# Reading a minibinder interface: a DUF1508 protein from Virgisporangium

Target, a DUF1508 domain-containing protein from Virgisporangium (possibly one domain of it): MEAPKTLEHWFTNVPAQTGRRDLYLRVNPAGPLWEIEARHAGRVSLTEYGSEAHARRILTNLLANGQWRRI

Starting design, a 91-residue minibinder: HARIRLEYEDDPDYTEEEIEEGNKLAQEMVDEVGPANFDVKVFIVTAFSAPPRKLKKFEKELEKQVKKLRDMGLDDEADKLEKKFRKRLNQ

Computed backbone of the complex, before any changes:
């Protein structure tokens, strides 16, 4: 089983907030399935989507109103 | 930990208008909760992006996120999240 490939990686570390947050957009070629992984304070949330358009809509909403930087 | 698979693109009844309404509701709730609650934000954006008829899949996770808000002393925000979720679920 091949590992998901990271398409985009975003982070934010605003001092007034609760530490570093990371968002990953990945594709799992076996499906294909698009994954959004959110990391914060040692917690990981993983969601999978059957379309890239849907996953990118979610990512856009998560990035909204934040000071995210792309890696 | 939590893994949720969302398969909306095959739903013939999920319209762009419903998607946009869901995005608006998600943003309103995220604004009310504030940036310090990132895990709750992720839940809100994920759940409210789903078709209303698929929200039942999120009830267990809703309970967890509502409890998290109440544990942080954010009872008003917890009540609002649950109310908006239930309202959308019943569409």
């Amino acid at each position: 089983m091949e590992a998901p490939k990271t398409l985009e990686h975003w982070f934010t570390n605003v001092p007034a907030q609760t530490g570093r947050r990371d968002l990953y957009l990945r594709v799992n070629p076996a499906g294909p399935l698009w994954e959004i992984e959110a990391r914060h304070a040692g917690r990981v949330s993983l969601t999978e989507y059957g379309s890239e358009a849907h996953a990118r809509r979610i990512l856009t909403n998560l990035l909204a109103n934040g000071q995210w930087r792309r890696i | 930990h939590a893994r949720i698979r969302l398969e909306y693109e095959d739903d013939p009844d999920y319209t762009e208008e419903e998607i946009e309404e869901g995005n608006k509701l998600a943003q309103e709730m995220v604004d009310e909760v504030g940036p310090a609650n990132f895990d709750v934000k992720v839940f809100i954006v994920t759940a409210f992006s789903a078709p209303p008829r698929k929200l039942k899949k999120f009830e267990k996770e809703l309970e967890k996120q509502v409890k998290k808000l109440r544990d942080m002393g954010l009872d008003d925000e917890a009540d609002k999240l649950e109310k908006k979720f239930r309202k959308r679920l019943n569409q």

The target's site includes a strand running from Arg43 to Tyr49, a helix bearing His54, Arg57, Ile58, Asn61 and Leu62, and a patch formed by Arg21, Leu23, Ala38, His40 and Trp68. The starting binder pairs its own strand with the target's and rests its second helix against the target's helix and patch.

All structures and binding effects here are inferred by computation, and none is measured. Each candidate makes replacements in the best binder so far, the incumbent, and is compared with it.

## Candidate 1

Would Val42Gln be predicted to make the binder better?

Probably not; it looks far worse. Val42, in the binder's second helix, packs against the target's Ala38, whereas the glutamine variant has no reliable modelled pose. A longer, polar side chain probably fits badly in this small nonpolar contact. The starting design remains the incumbent.

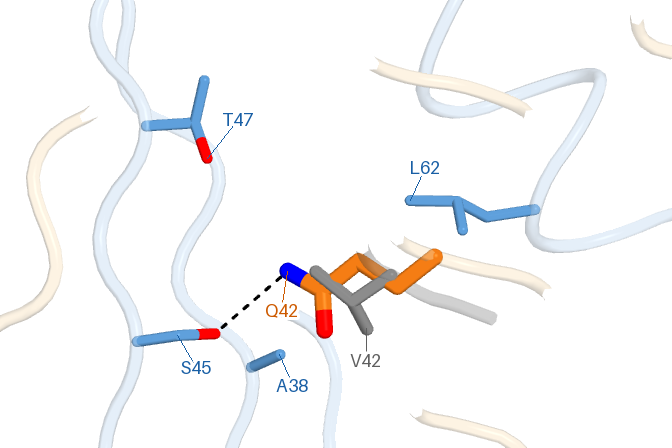
Val42Gln near the target's Ala38, Ser45, Thr47 and Leu62, with the old side chain gray, the new one orange and target residues blue. Only one of the repeated predictions is pictured each time, with dashes for its possible hydrogen bonds; the text goes by what most predictions agree on, which may be fewer bonds.

## Candidate 2

What is the predicted binding consequence of Arg3Ile with Leu6Lys?

Improvement. Loop position 3 gives up packing on the target's Leu46 and a salt bridge to Glu48, and forms a backbone hydrogen bond with Val44. Strand position 6 loses its backbone bond to the target's Glu48 and its packing on Tyr49. Elsewhere, binder Tyr14 and Ile19 reach the target's His54, and binder Glu16 pairs with target Arg57. These gains may outweigh the losses. Both replacements enter the incumbent.

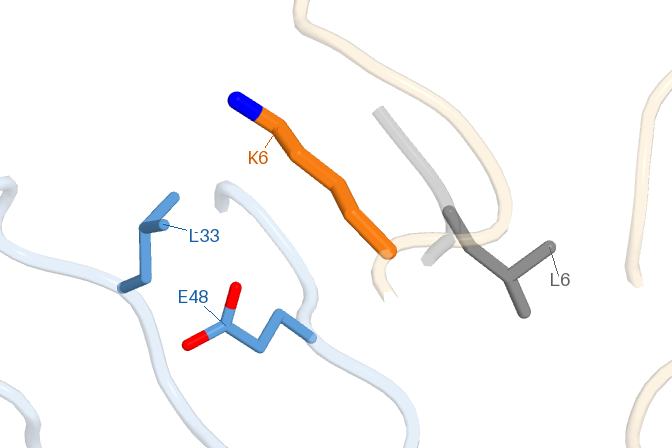
Leu6Lys near the target's Leu33 and Glu48, with the old binder laid onto the new pose.

## Candidate 3

Would a variant with Ile4Val, Tyr14Gly, Glu16Ala and Asp39Glu be expected to bind better or worse than the incumbent?

Neither; about the same. Strand residue Val4 only grazes the target's Leu46, and the shortened positions 14 and 16 let go of target His54 and Arg57. In the second helix, Glu39 keeps the salt bridge to the target's Arg43. The contacts of Tyr14 and Glu16 therefore seem dispensable. Nothing is carried forward.

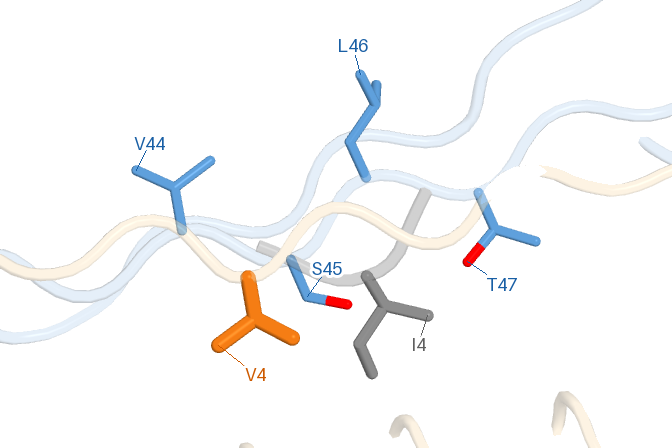
Ile4Val beside the target's Val44, Ser45, Leu46 and Thr47.

## Candidate 4

What is the expected effect of Asn23Thr with Val45Leu on binding?

They are expected to diminish it greatly, and no dependable pose emerges. In the incumbent, first-helix Asn23 brushes the target's Arg57 and Asn61, while second-helix Val45 nestles against its Ile58, Asn61 and Leu62. Leucine may crowd that spot, although the two replacements cannot be separated. Neither is kept.

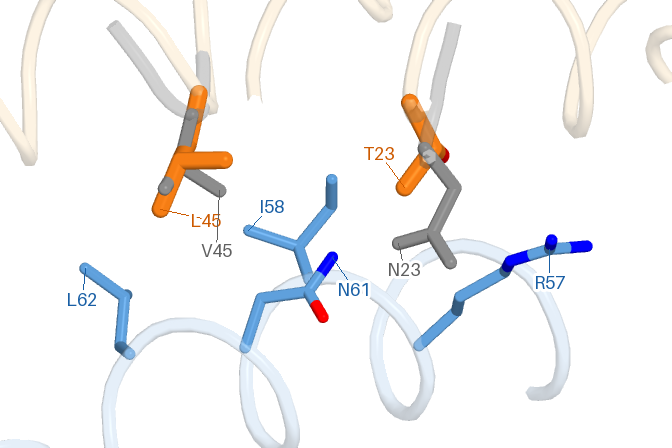
Val45Leu and Asn23Thr near the target's Arg57, Ile58, Asn61 and Leu62.

## Candidate 5

Does Ser49Thr reduce the binder's predicted affinity?

Yes, it seems to decrease. Ser49, in the second helix, lightly touches the target's Tyr49, His54 and Ile58. Threonine packs on that Ile58 and adds a hydrogen bond to that His54, but binder Ile19 loses its hold on the histidine. The extra methyl group may shift the fit. Serine stays.

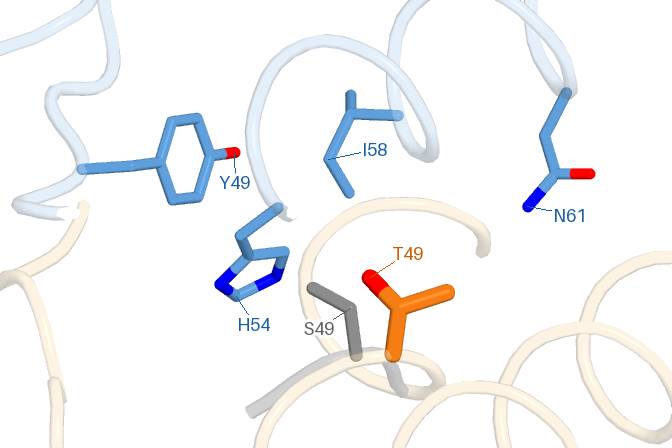
Ser49Thr among the target's Tyr49, His54, Ile58 and Asn61.

## Candidate 6

Would Ile3Leu with Lys41Tyr be predicted to make the binder better?

Probably not; it looks worse. In the second helix, Lys41 bonds to the backbone of the target's Leu62 and Ala64. Tyrosine bonds to the backbone of target Asn61 and Leu62, and both packs on and hydrogen-bonds to Asn65. Despite further gains along the strand, Leu3 loses the backbone bond to target Val44, and binder Val45 leaves target Ile58. Those losses may dominate. The incumbent stands.

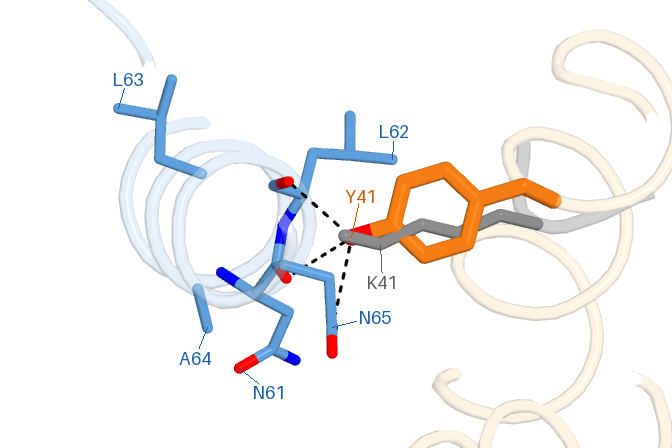
Lys41Tyr beside the target's Asn61, Leu62, Leu63, Ala64 and Asn65.

## Candidate 7

What is the predicted binding consequence of Glu7Arg with Tyr8Gln?

None. On the binder's strand, position 7 remains a marginal contact. Gln8 keeps the packing on the target's Tyr49, drops His54 and gains a backbone bond with Glu48, as does binder Lys6. Meanwhile, binder Lys68 approaches the like-charged target Arg43. Gains and losses may cancel, and the pair is not adopted.

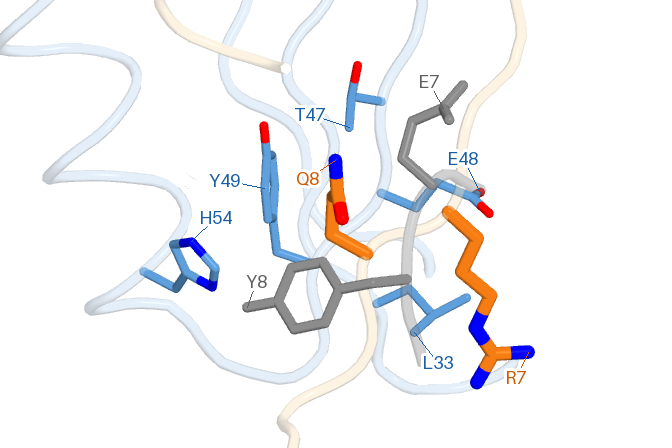
Tyr8Gln and Glu7Arg near the target's Leu33, Thr47, Glu48, Tyr49 and His54.

## Candidate 8

Would a variant with His1Ser, Ile4Leu and Ala26Pro be expected to bind better or worse than the incumbent?

Worse. The binder's first residue moves from the target's Gly42 to Val44, and Leu4 preserves the backbone bond with target Leu46. Position 26 skims the target's Asn61 either way. Proline could distort the first helix, and binder Lys68 again nears target Arg43, but no cause is isolated. All three are dropped.

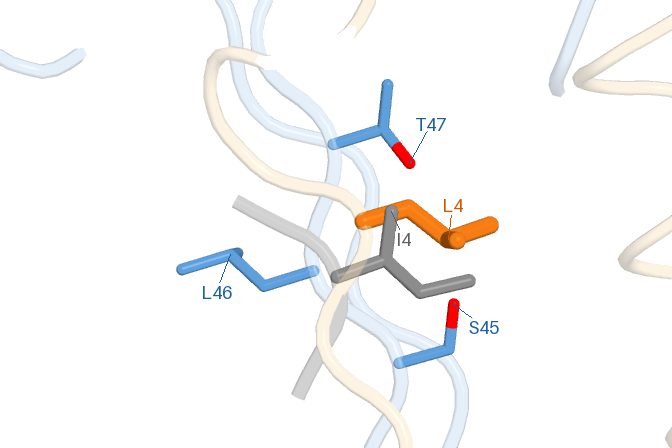
Ile4Leu beside the target's Ser45, Leu46 and Thr47.

## Candidate 9

What is the expected effect of Thr46Asp on binding?

It is expected to diminish binding sharply. Thr46, in the second helix, packs against the target's Thr47; with aspartate, the complex cannot be modelled with confidence. Pressing a charge into this contact probably strips it of water without supplying a partner. The incumbent is unchanged.

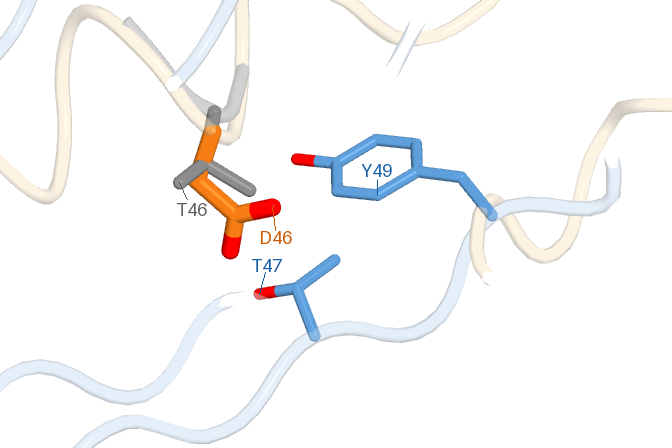
Thr46Asp near the target's Thr47 and Tyr49, with the variant laid onto the earlier design's pose.

## Candidate 10

Does combining Ala2Glu, Glu7Arg, Tyr8Gln and Lys41Tyr reduce predicted affinity?

No, it seems to increase. Glu2 and Gln8 gain backbone bonds to the target's Val44 and Glu48, respectively, and Arg7 forms a salt bridge with that glutamate. Tyr41 and binder Gln27 both hydrogen-bond to target Asn65. Binder Tyr14, Glu16 and Ile19 lose their contacts.

Three of these replacements have appeared before without benefit, so their value seems to depend on context. All four join the incumbent.

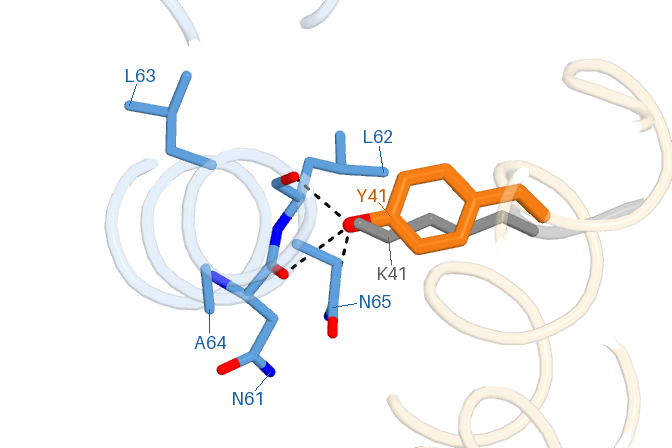
Lys41Tyr against the target's Asn61, Leu62, Leu63, Ala64 and Asn65.

## Candidate 11

Would Pro35Leu, Ala36Leu and Phe38Tyr be predicted to make the binder better?

Probably not; it looks far worse, with no trustworthy pose. In the incumbent, loop residues 35 and 36 bond through their backbone to the target's Arg21. Phe38, in the second helix, sits among the target's Arg21, Leu23, Ala38, His40 and Trp68. A hydroxyl may not fit there, or the leucines may disturb the loop. None is retained.

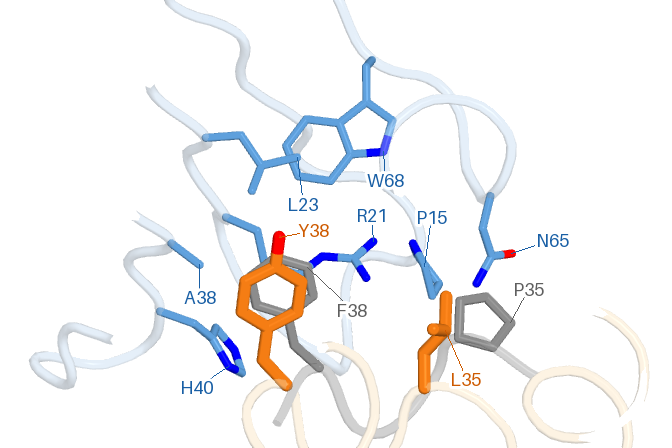
Phe38Tyr and Pro35Leu near the target's Pro15, Arg21, Leu23, Ala38, His40, Asn65 and Trp68.

## Candidate 12

What is the predicted binding consequence of Ile3Ser, Lys6Ala, Asp10Ser and Val30Phe?

Decline, and a steep one. Ala6 loses the backbone bonds to the target's Leu46 and Glu48, binder Arg7 loses its salt bridge, and Ser10 leaves target Gly50. Ser3 stays marginal, while first-helix Phe30 packs on target Asn65 as valine does. Loosened strand pairing is a plausible cause. The incumbent holds.

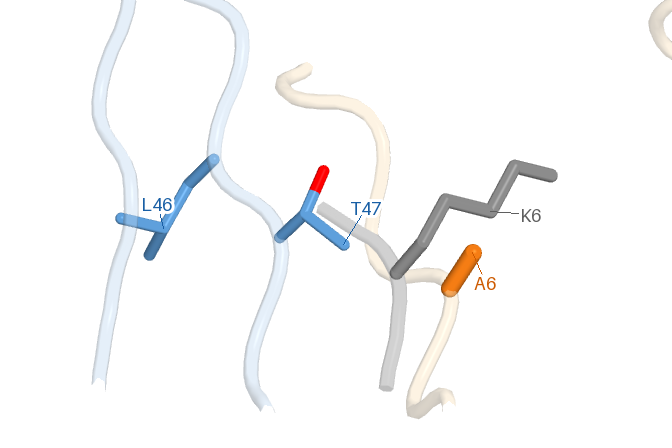
Lys6Ala beside the target's Leu46 and Thr47.

## Candidate 13

Would a variant with Asp13Glu and Asn23Asp be expected to bind better or worse than the incumbent?

Neither; about the same. Loop position 13 has no lasting target contact in either form. Asp23 keeps the hydrogen bond to the target's Asn61 and adds a salt bridge to Arg57. Water may compete with that charge pair and limit its worth. Neither replacement is adopted here.

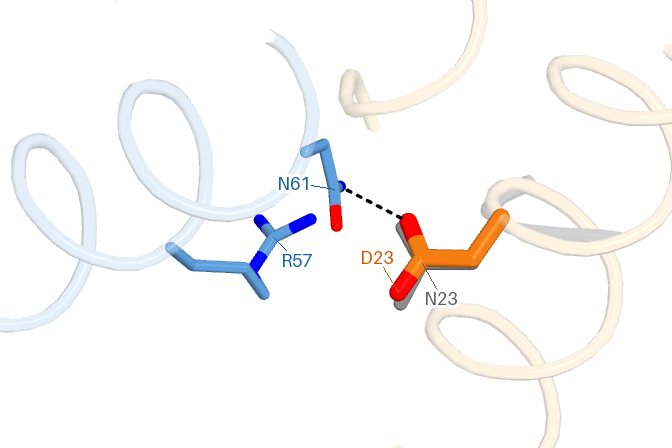
Asn23Asp facing the target's Arg57 and Asn61.

## Candidate 14

What is the expected effect of Ile3Trp on binding?

It is expected to diminish binding. Isoleucine at this loop position now only brushes the target's Val44, whereas tryptophan packs against it. The contacts do not explain the decline, though so large a ring may be awkward here. Isoleucine stays.

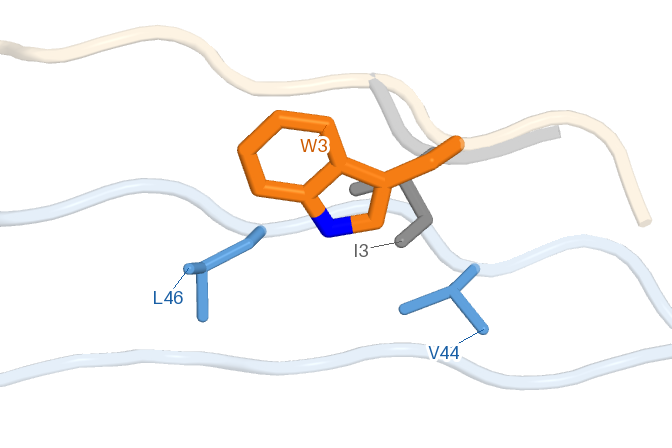
Ile3Trp near the target's Val44 and Leu46.

## Candidate 15

Does combining Ile3Leu, Arg7Lys and Gln8Asn reduce predicted affinity?

Yes, it seems to fall steeply. Leu3 and Lys7 make no sustained target contact, so the salt bridge to target Glu48 disappears although the positive charge remains. Asn8 moves its backbone bond from the target's Glu48 to Gly50, and binder Asp10, Val30 and Ser49 lose their packing. The shorter strand side chains may unsettle the whole fit. Nothing is kept.

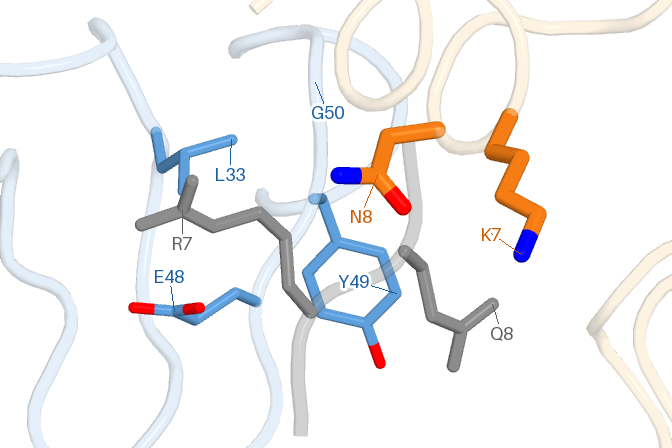
Gln8Asn and Arg7Lys near the target's Leu33, Glu48, Tyr49 and Gly50, with the old binder laid onto the new pose.

## Candidate 16

Would Ile3Leu, Asn23Asp and Pro35Val be predicted to make the binder better?

Probably, yes. Leu3 now packs on the target's Val44, Asp23 again bridges to Arg57, and Val35 preserves the backbone bond to Arg21. Asp23 brings no gain in candidate 13, and Leu3 appears in two poorer candidates, so the benefit may come from Val35 or from the combination. All three enter the incumbent.

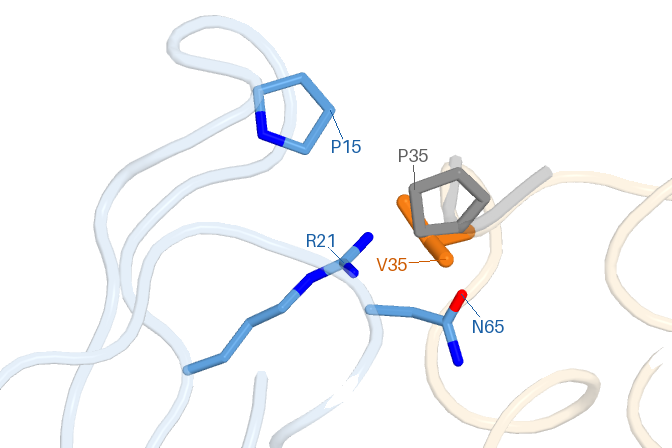
Pro35Val near the target's Pro15, Arg21 and Asn65.

## Candidate 17

What is the predicted binding consequence of Glu2Phe, Arg7Gln and Asp10Ala?

Decline. Phe2 packs on the target's Arg43 but forfeits a salt bridge to it and a backbone bond to Val44. Gln7 cannot form the salt bridge to target Glu48, and Ala10 loses hydrogen bonds to target Ser51. Removing polar partners along the strand and its flanking loops probably accounts for the drop. The incumbent remains.

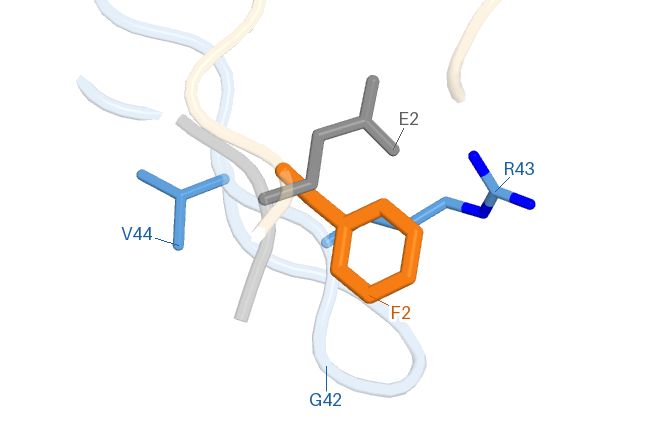
Glu2Phe beside the target's Gly42, Arg43 and Val44.

## Candidate 18

Would the Thr46Val variant be expected to bind better or worse than the incumbent?

Better. Both side chains pack on the target's Thr47, and they have nearly the same shape, but valine carries a methyl group in place of the hydroxyl. Together with the poor showing of aspartate, this suggests that the position prefers a nonpolar residue. Val46 is carried forward.

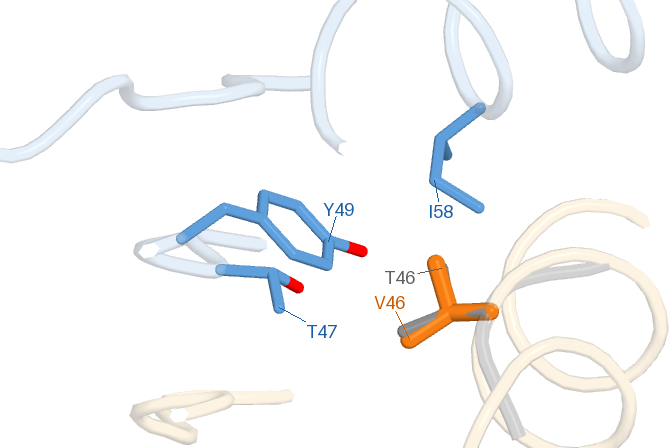
Thr46Val among the target's Thr47, Tyr49 and Ile58.

## Candidate 19

What is the expected effect of His1Tyr with Arg5Lys on binding?

They are expected to diminish it. Tyr1 packs on the target's Val44 but loses histidine's backbone bond to it. Strand residue Lys5 packs on the target's Leu46 and Glu48, which arginine only skims. The added packing may not repay the lost bond. Neither is kept.

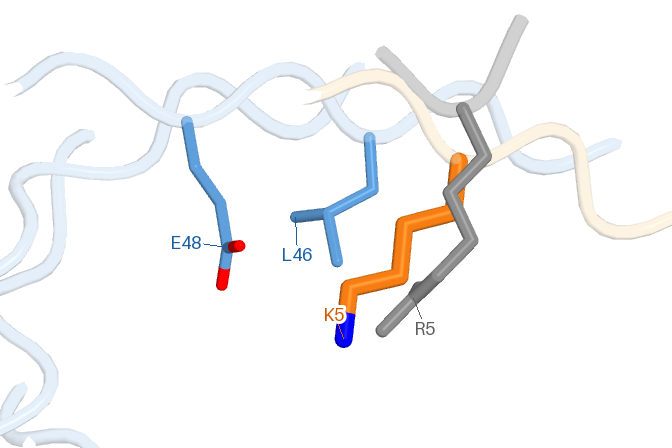
Arg5Lys beside the target's Leu46 and Glu48.

## The best design overall

Candidate 18 is predicted to bind far better than the starting design, with a confidently modelled interface. It carries Ala2Glu, Arg3Leu, Leu6Lys, Glu7Arg, Tyr8Gln, Asn23Asp, Pro35Val, Lys41Tyr and Thr46Val.

Its sequence: HELIRKRQEDDPDYTEEEIEEGDKLAQEMVDEVGVANFDVYVFIVVAFSAPPRKLKKFEKELEKQVKKLRDMGLDDEADKLEKKFRKRLNQ

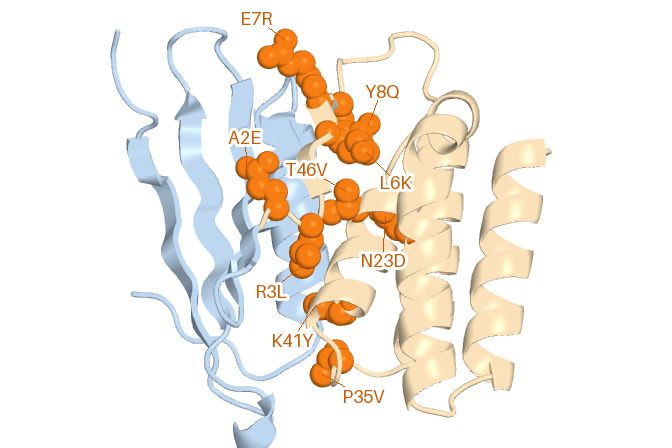
The whole final complex, with the target pale blue, the binder pale orange and side chains that differ from the start as orange spheres.

## What this target wants from a binder

The predictions favor extended backbone pairing with the target's Val44, Leu46, Glu48 and Gly50, supplied by binder positions 1, 3, 4, 6 and 8. In the best design, Arg7 and Asp39 complement the target's Glu48 and Arg43, and Gln8 rests on its Tyr49.

On the binder's second helix, they favor compact nonpolar side chains: Val42 against target Ala38, Val45 against target Asn61 and Leu62, and Val46 against target Thr47, with a small serine at 49. Phe38 fills the patch beside the target's Trp68, while the preceding loop offers its backbone to target Arg21. Binder Asp23, Gln27 and Tyr41 provide polar partners for the target's Arg57, Asn61 and Asn65, though none is tested alone.

The predictions disfavor glutamine at binder position 42, aspartate at 46, threonine at 49 and tryptophan at 3. With less certainty, they also disfavor enlarging Phe38 or Val45, or loosening the strand pairing. An added contact does not by itself imply better predicted binding.